Nanobody design against a phage repressor protein from Sphingomonadales

The target, a Sphingomonadales phage repressor protein or possibly one domain of it: MEPAAQRAVLEALMAEQGVSFAELSRVIGRNAAYLQQYVRRGSPRELAERDRALLARFFGVAEARLGGREAEGLAEIARLDVRASAGPGRMADDEAARRPGALSQALLRELGVRPAAASMIRVEGDSMEPTLSDGDEILVDRDRREVRGKGGIYVIRLDGALMVKRLRVALGGVEIVSDNPDWPVKVRALRDVEVIGRVAWLGRALL

The starting nanobody, numbered sequentially along the chain: DVQLQASGGGSVQAGGSLRLSCVASQNIFSDSSSGWYRQVPGSQRERVALISGSSIKYAGSVEGRFTISRDNAKNSIYLQMNNLKPEDSAVYYCRASALFSYWGQGTQVTVSS

A model of the two together, with the target as the first chain:
Amino acid sequence: MEPAAQRAVLEALMAEQGVSFAELSRVIGRNAAYLQQYVRRGSPRELAERDRALLARFFGVAEARLGGREAEGLAEIARLDVRASAGPGRMADDEAARRPGALSQALLRELGVRPAAASMIRVEGDSMEPTLSDGDEILVDRDRREVRGKGGIYVIRLDGALMVKRLRVALGGVEIVSDNPDWPVKVRALRDVEVIGRVAWLGRALL
Amino acid sequence: DVQLQASGGGSVQAGGSLRLSCVASQNIFSDSSSGWYRQVPGSQRERVALISGSSIKYAGSVEGRFTISRDNAKNSIYLQMNNLKPEDSAVYYCRASALFSYWGQGTQVTVSS
């Protein structure tokens, strides 16, 4: 928000409440001329964060109206739908019952992931060691289903089973790679592999 | 669509042997970390044996007595249990995971003293 716009908003709020510059300066603990100098002379150029917070509280408005940052919200991230892949055991229901993830909207924008296309799932198993470990939380971007030439880590369905693997474009199909070297690389026809989405981020508890 | 079927449980005297089998409806064990777990009522499910790629690990309490194996051609894993003890009594579950876990329904093992 431009400094002139911030000053205009303050003046409008003062007019609505019928409060003088001197009264309002005293409310925020400044000398009586302080806000008049801010509005009329542009000195200071910007309100200090403390002063802006006190003014916003006095008027009952968001700090953003006076030039504060908008609060950067969290996006709720749904769990990946695993019900179509569940067997007769009850442990697949544990994933479905987990609380939704919460990631900052700024992080999702940096990753280029729409919240509605994002899913979270906990990794079980070690086939992607050392890249992914058992217990890692991964963010799956369901908008990214195309396998790129350099490859990437994807959640896929293969022969009815949900997996996380590294995929690379290859002659005759797609290479399916476990980062754990104990597992051989497989090549499968592209039609055999349902790509659910690309893994964009991981969270790992280190305690 | 992936289903795991555990079998081979039963009752045996201490010192005896049992062989558990787990068959998958589809080829999953070649892409998964797989193993056997057991649970006594009121306790947490504990890992007994794990086979992951070429790596095999056992719980300390069963090492030297139990052997896990995998037969990818039969879509199966096995647990050979020798020198069974009363504390081995539990419901045994097989598991396969390449992202989230698929579990068998369990097979009861009861070892009488």
């Amino acid at each position: 928000m431009e400094p002139a716009a911030q000053r205009a908003v303050l003046e409008a709020l003062m007019a609505e409440q019928g409060v003088s510059f001197a009264e309002l300066s005293r409310v925020i603990g400044r000398n009586a001329a302080y806000l008049q100098q801010y509005v009329r002379r542009g000195s200071p150029r910007e309100l200090a964060e403390r002063d802006r917070a006190l003014l916003a509280r006095f008027f009952g408005v968001a700090e953003a109206r006076l030039g504060g940052r908008e609060a950067e919200g969290l996006a709720e991230i749904a769990r990946l739908d695993v019900r179509a892949s569940a067997g007769p055991g009850r442990m697949a229901d544990d994933e479905a019952a987990r609380r939704p993830g919460a990631l900052s909207q700024a992080l999702l924008r940096e990753l280029g992931v729409r919240p509605a296309a994002a899913s979270m799932i906990r990794v079980e198993g070690d086939s992607m060691e050392p890249t992914l470990s058992d217990g890692d939380e991964i963010l799956v971007d369901r908008d990214r289903r195309e396998v790129r030439g350099k490859g990437g880590i994807y959640v896929i369905r293969l022969d009815g089973a949900l997996m996380v693997k590294r995929l690379r474009v290859a002659l005759g199909g797609v290479e399916i790679v476990s980062d754990n070297p104990d597992w051989p690389v497989k090549v499968r026809a592209l039609r055999d592999v349902e790509v659910i989405g690309r893994v964009a981020w991981l969270g790992r508890a280190l305690l | 669509d992936v289903q795991l079927q555990a079998s081979g449980g039963g009752s045996v005297q201490a010192g005896g042997s049992l062989r558990l089998s787990c068959v998958a409806s589809q080829n999953i064990f070649s892409d998964s970390s797989s193993g056997w777990y057991r649970q006594v009522p009121g306790s947490q499910r504990e890992r007994v044996a794990l086979i992951s790629g070429s790596s095999i690990k056992y719980a300390g309490s069963v090492e030297g007595r139990f052997t896990i194996s995998r037969d990818n051609a039969k879509n199966s894993i096995y647990l050979q249990m020798n020198n069974l003890k009363p504390e081995d009594s539990a419901v045994y579950y097989c598991r396969a995971s390449a992202l989230f876990s698929y579990w068998g329904q369990g097979t009861q093992v009861t070892v009488s003293s």

All structures and binding outcomes here are computed predictions, not measurements.

1. We first mutate Gly53 to Trp in the nanobody's CDR2, and the design comes out far behind in the prediction. The glycine only grazes the target's Asp182 and Trp183. With tryptophan, the complex cannot be modelled reliably, so we have no new contacts to explain the loss. The starting design remains the parent, our best so far.

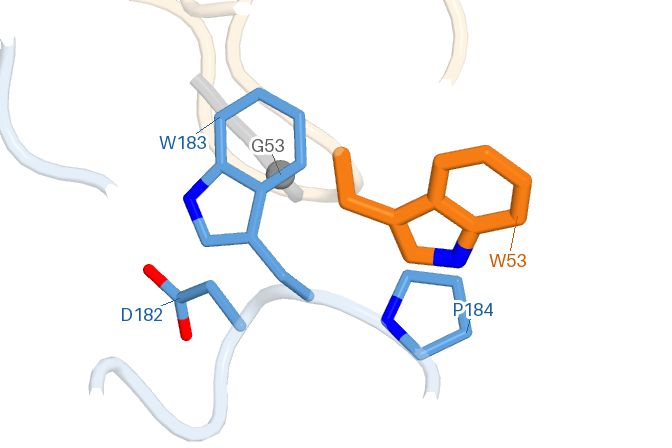
Gly53 to Trp near Asp182, Trp183 and Pro184, with the old side chain gray, the new one orange and target residues blue. These views use one predicted model apiece and draw its polar contacts as dashes; the text goes by what most predictions agree on, which may be fewer bonds.

2. With Ser33 to Asp in CDR1, the modelled interface deteriorates sharply. The serine lightly brushes the target's Gly125, Asp126 and Trp183. Aspartate hydrogen-bonds to the Asp126 backbone but brings two negative charges together, a likely cost. The nanobody's Asp31 also loses its backbone hydrogen bond to target Lys165. We keep serine.

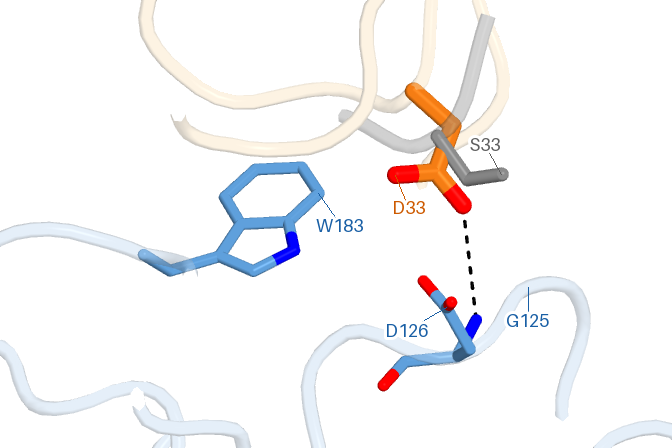
Ser33 to Asp, with target Gly125, Asp126 and Trp183.

3. Next comes Phe100 to Val in CDR3, which is predicted to bind more tightly. Phenylalanine lies against the target's Val82, Ser85 and Leu162. Valine gives up Ser85 but retains the hydrophobic partners, while framework Trp103 reaches target Arg90. A compact side chain may fit this patch more comfortably. This design becomes the parent.

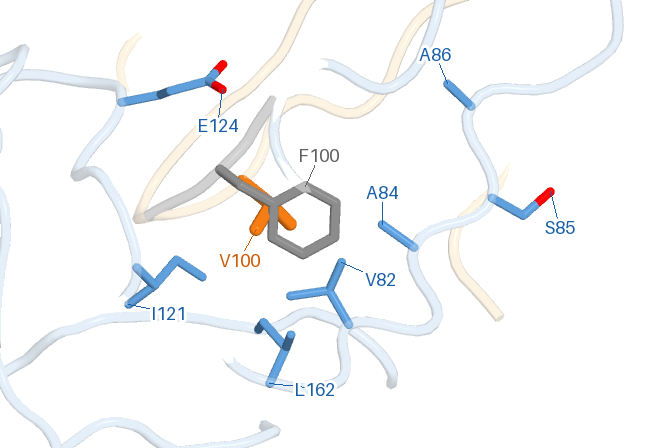
Phe100 to Val among target residues including Val82, Ser85 and Leu162.

4. On the Val100 parent, Gly53 to Trp comes out about level in the prediction. Tryptophan rests against the target's Asp182, Trp183 and Pro184, and the nanobody backbone at 53 and 54 hydrogen-bonds to Asp182. The Trp103 contact with target Arg90 disappears. These contacts do not explain why the same mutation fared so badly in design 1. The parent stands.

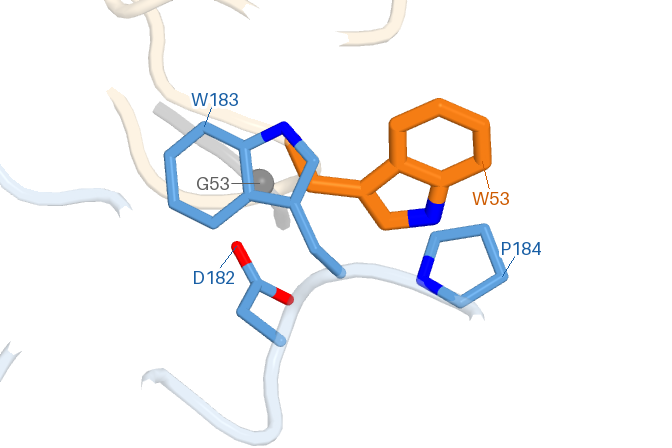
Gly53 to Trp beside target Asp182, Trp183 and Pro184.

5. One position along, Ser54 to Trp leaves predicted binding essentially unchanged. The serine scarcely meets target Asp182, whereas tryptophan leans on it and makes a backbone-to-backbone hydrogen bond. An acidic loop residue probably offers a large aromatic ring little to gain, and we do not adopt the mutation.

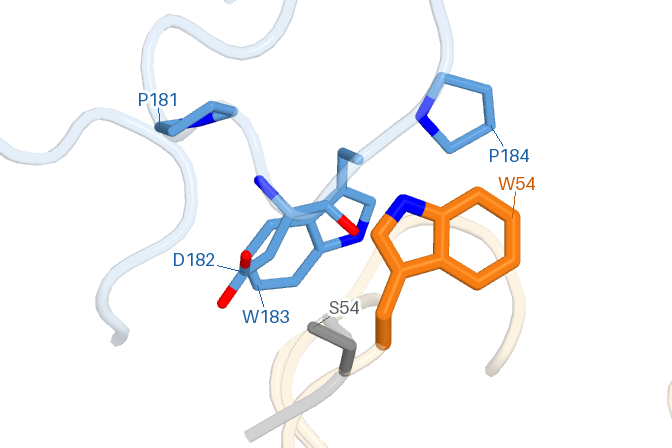
Ser54 to Trp near target Pro181, Asp182, Trp183 and Pro184.

6. Leu99 to Gly, in CDR3, is expected to be a much weaker binder. Leucine nestles among the target's Ile121, Val123, Val155, Leu162, Met163 and Val164, and its backbone hydrogen-bonds to that of Glu124. The glycine design has no dependable modelled placement, which suggests that burying this side chain anchors the loop. Leucine stays.

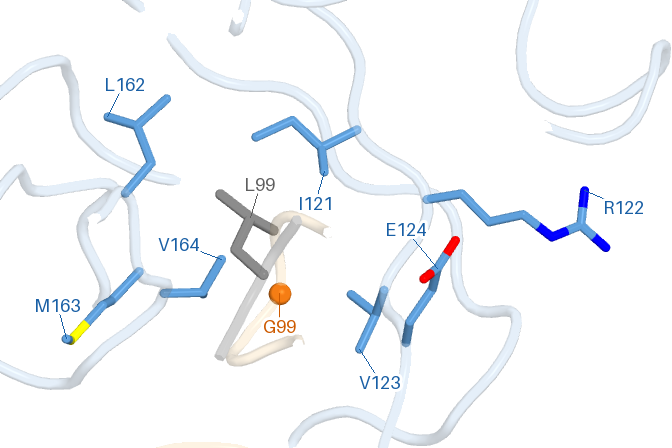
Leu99 to Gly, facing the target's Ile121 to Glu124 and Leu162 to Val164 stretches.

7. Leu99 to Ile also underperforms in silico, by a wide margin. Isoleucine preserves the Glu124 backbone bond but no longer reaches the target's Val123 or Val155, and the nanobody's Ala98 loses its backbone bond to target Val164. The two side chains have the same size but branch differently, so the pocket appears to demand shape as well as hydrophobicity. We retain the parent.

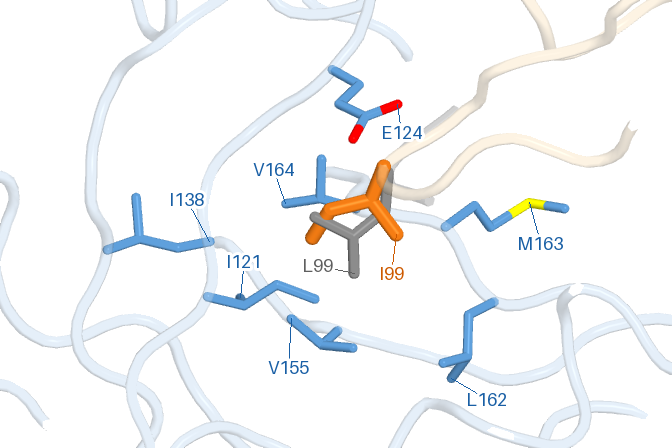
Leu99 to Ile among target residues including Ile121, Val155, Leu162 and Val164.

8. We now combine Ser30 to Asn with Ser32 to Asp in CDR1, and the pair is predicted to bind more weakly. Asn30 trades serine's hydrogen bonds to the target's Trp183 and Lys186 for contact with Pro184. Position 32, previously almost free of the target, gains hydrogen bonds to Ser127 and the Asp126 backbone, but places its charge near Asp126. The bond from nanobody Ala98 to target Val164 breaks too. Either mutation could be responsible, and neither is kept.

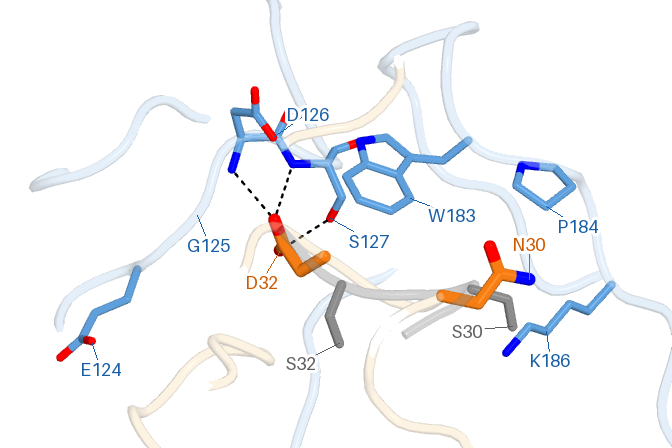
Ser30 to Asn and Ser32 to Asp, with target residues including Asp126, Ser127, Trp183, Pro184 and Lys186.

9. Gly53 to Gln comes out behind in the prediction. Glutamine makes fuller contact than glycine with the target's Asp182 and Trp183, but the hydrogen bonding to target Asp126 shifts from the nanobody's Ser52 to its Ser33. With gains and losses mixed, the cause is unclear. The parent is unchanged.

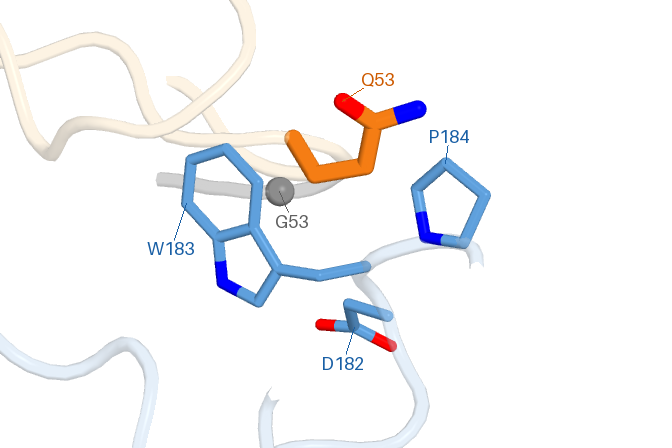
Gly53 to Gln beside target Asp182, Trp183 and Pro184.

10. When we mutate Tyr102 to Arg in CDR3, the design is predicted to bind far more weakly. Tyrosine covers the target's Ala161 and hydrogen-bonds to the Leu162 backbone. Arginine bonds to the Gly160 backbone instead and approaches the target's positively charged Arg157, while nanobody Val2 also leaves Ala161. Repulsion and lost packing plausibly both contribute, and tyrosine stays.

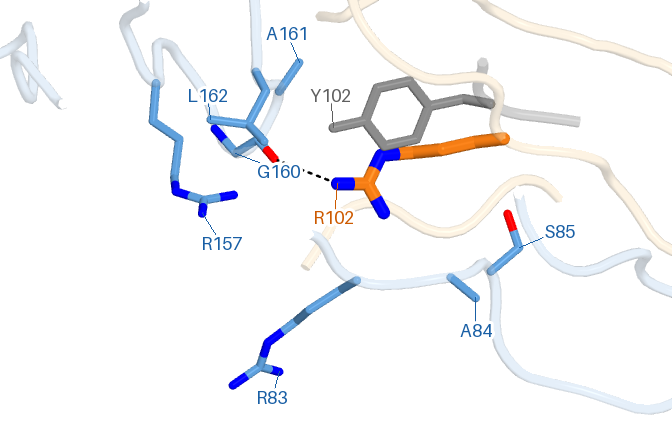
Tyr102 to Arg near target residues including Arg157, Gly160, Ala161 and Leu162.

11. Leu99 to Asn falls far behind the parent in the prediction, and no trustworthy binding arrangement emerges. Asparagine branches like leucine, but its polar amide would presumably find few partners in the target's hydrophobic pocket. Leucine remains, with the glycine, isoleucine and asparagine results together suggesting that size, shape and nonpolar character all matter.

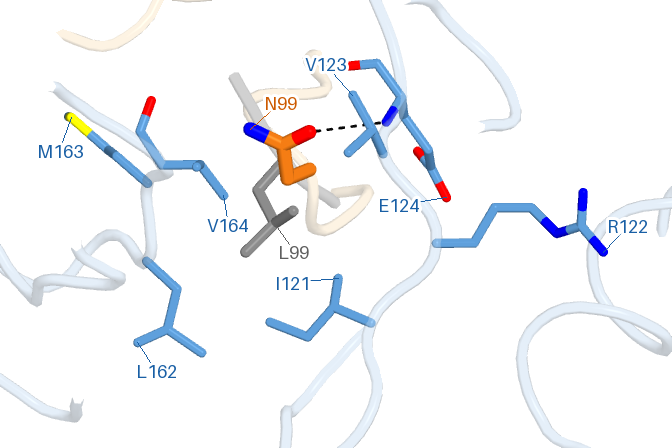
Leu99 to Asn, with target residues including Ile121, Val123, Leu162 and Val164.

12. Ser33 to Arg performs about as well as the parent in silico. Arginine extends past the target's Gly125 and Asp126 to form a salt bridge with Asp134, suiting this acidic surface. However, the nanobody's Ser97 loses its hydrogen bond to the target's Glu124 backbone, and Trp103 leaves Arg90. These changes may cancel, and we keep serine.

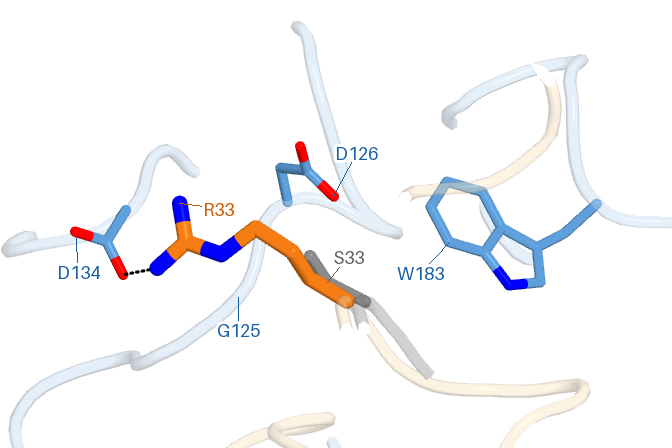
Ser33 to Arg, with target Gly125, Asp126, Asp134 and Trp183.

13. For Ser33 to Tyr, the modelled interface deteriorates greatly. The ring contacts only the target's Gly125, and the backbone bonds from nanobody Asp31 and Ala98 to target Lys165 and Val164 both disappear. Since arginine is tolerated, the trouble is probably a rigid ring displacing its neighbours rather than size alone. The parent holds.

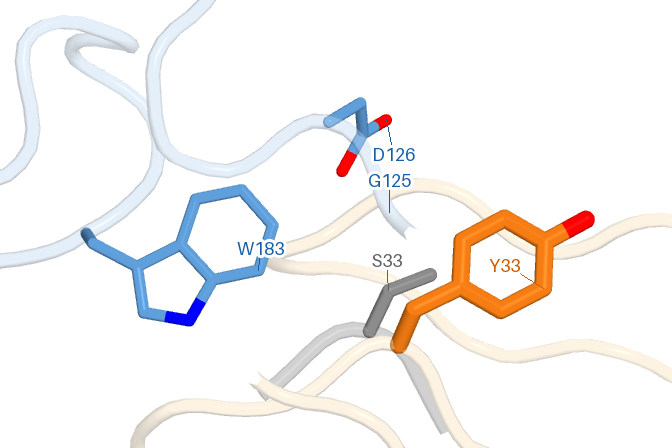
Ser33 to Tyr near target Gly125, Asp126 and Trp183.

14. Asp31 to Phe, in CDR1, is expected to be a stronger binder. Aspartate touches the target's Met163 and forms a salt bridge with Lys186. Phenylalanine sacrifices that bridge, and neighbouring Ser30 loses its hydrogen bond to Lys186. Yet the ring now lies against the target's Leu158, Met163, Ile176, Lys165 and Lys186, with the backbone bond to Lys165 intact. Covering this largely nonpolar surface seems worth more than the charge pair. This is our new parent.

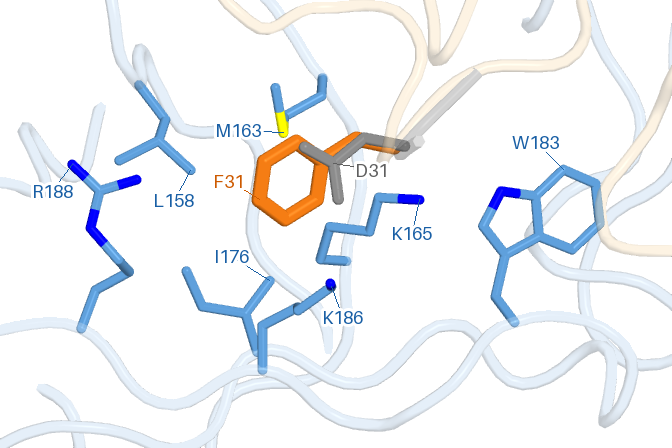
Asp31 to Phe among target residues including Leu158, Met163, Lys165, Ile176 and Lys186.

15. On the parent carrying Phe31 and Val100, Gly53 to Trp makes no appreciable difference to predicted binding. Tryptophan spreads over the target's Asp182, Trp183, Pro184 and Lys186, and the backbone at 53 and 54 again bonds to Asp182. More contact does not by itself improve the prediction, so the parent stays.

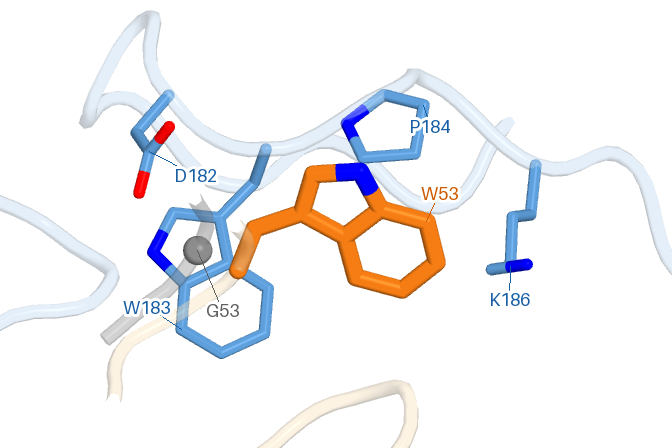
Gly53 to Trp, with target Asp182, Trp183, Pro184 and Lys186.

16. Ser97 to Tyr, in CDR3, underperforms in silico. Serine hydrogen-bonds to the target's Glu124 backbone, while tyrosine merely rests against Glu124 and Gly125. The nanobody's Ala98 also loses its bond to target Val164, suggesting that the ring disturbs the loop's close fit. We keep serine.

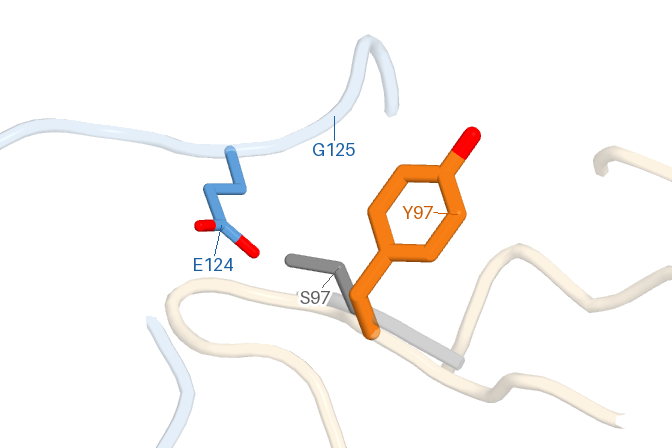
Ser97 to Tyr beside target Glu124 and Gly125.

17. We pair Ser30 to Asp with Gly53 to Trp, and the modelled interface improves. Ser30 only skims the target's Trp183, whereas Asp30 contacts Lys186, a plausible charge match although no salt bridge is modelled. Trp53 covers the target's Asp182, Trp183 and Pro184, and the backbone from 53 to 55 hydrogen-bonds to Asp182. Trp53 alone is neutral on this parent, so Asp30 appears to matter, but we cannot tell whether it needs the tryptophan. Both mutations are kept.

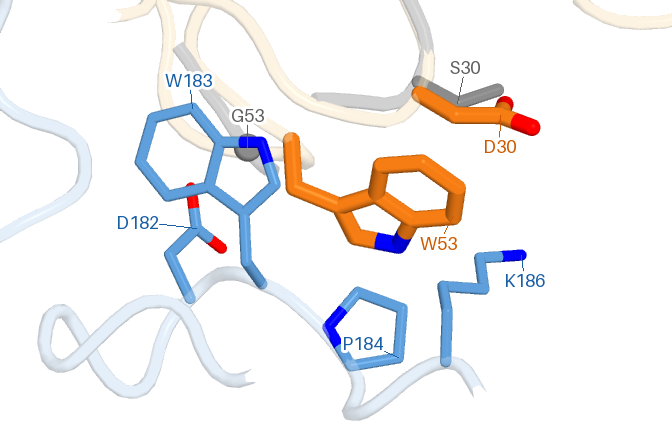
Ser30 to Asp and Gly53 to Trp, with target Asp182, Trp183, Pro184 and Lys186.

Design 17 is the best overall, carrying Ser30 to Asp, Asp31 to Phe, Gly53 to Trp and Phe100 to Val. It has a confidently modelled interface and is predicted to bind far more tightly than the starting nanobody.

Its sequence is: DVQLQASGGGSVQAGGSLRLSCVASQNIFDFSSSGWYRQVPGSQRERVALISWSSIKYAGSVEGRFTISRDNAKNSIYLQMNNLKPEDSAVYYCRASALVSYWGQGTQVTVSS

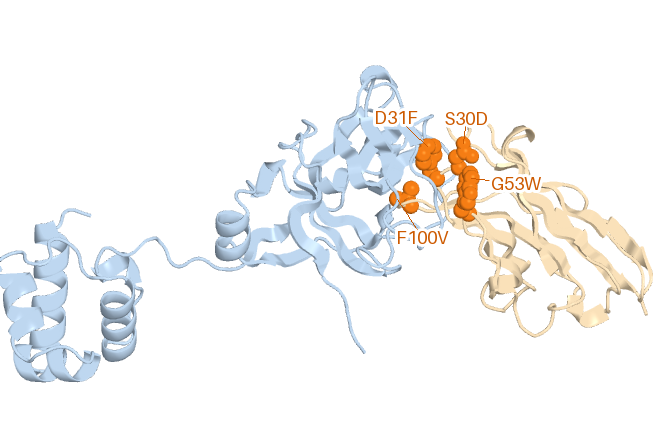
The final complex, with the target pale blue, the nanobody pale orange and side chains that differ from the start as orange spheres.

What does this target want from a binder? The predictions favor a CDR3 anchored by Leu99 in the hydrophobic pocket around the target's Val123, Val155 and Leu162. Alongside it, they favor a small hydrogen-bonding serine at 97, a compact hydrophobic valine at 100 and tyrosine at 102 over target Ala161. The nanobody's Arg95 and Ser101 engage target Glu124, though neither is tested by mutation.

In CDR1, the predictions favor an aromatic ring at 31 against the target's Leu158, Met163 and Ile176, with serine at 33 and arginine tolerated there. Aspartate at 30, near target Lys186, is favored together with tryptophan at 53 in CDR2, over the target's Asp182 to Pro184 loop.

The predictions argue against shrinking, reshaping or adding polarity to Leu99, placing negative charge near target Asp126 or positive charge near target Arg157, and putting tyrosine at 33 or 97. Above all, they favor preserving the backbone hydrogen bonds to the target's Val164 and Lys165, since every design modelled as losing either comes out behind.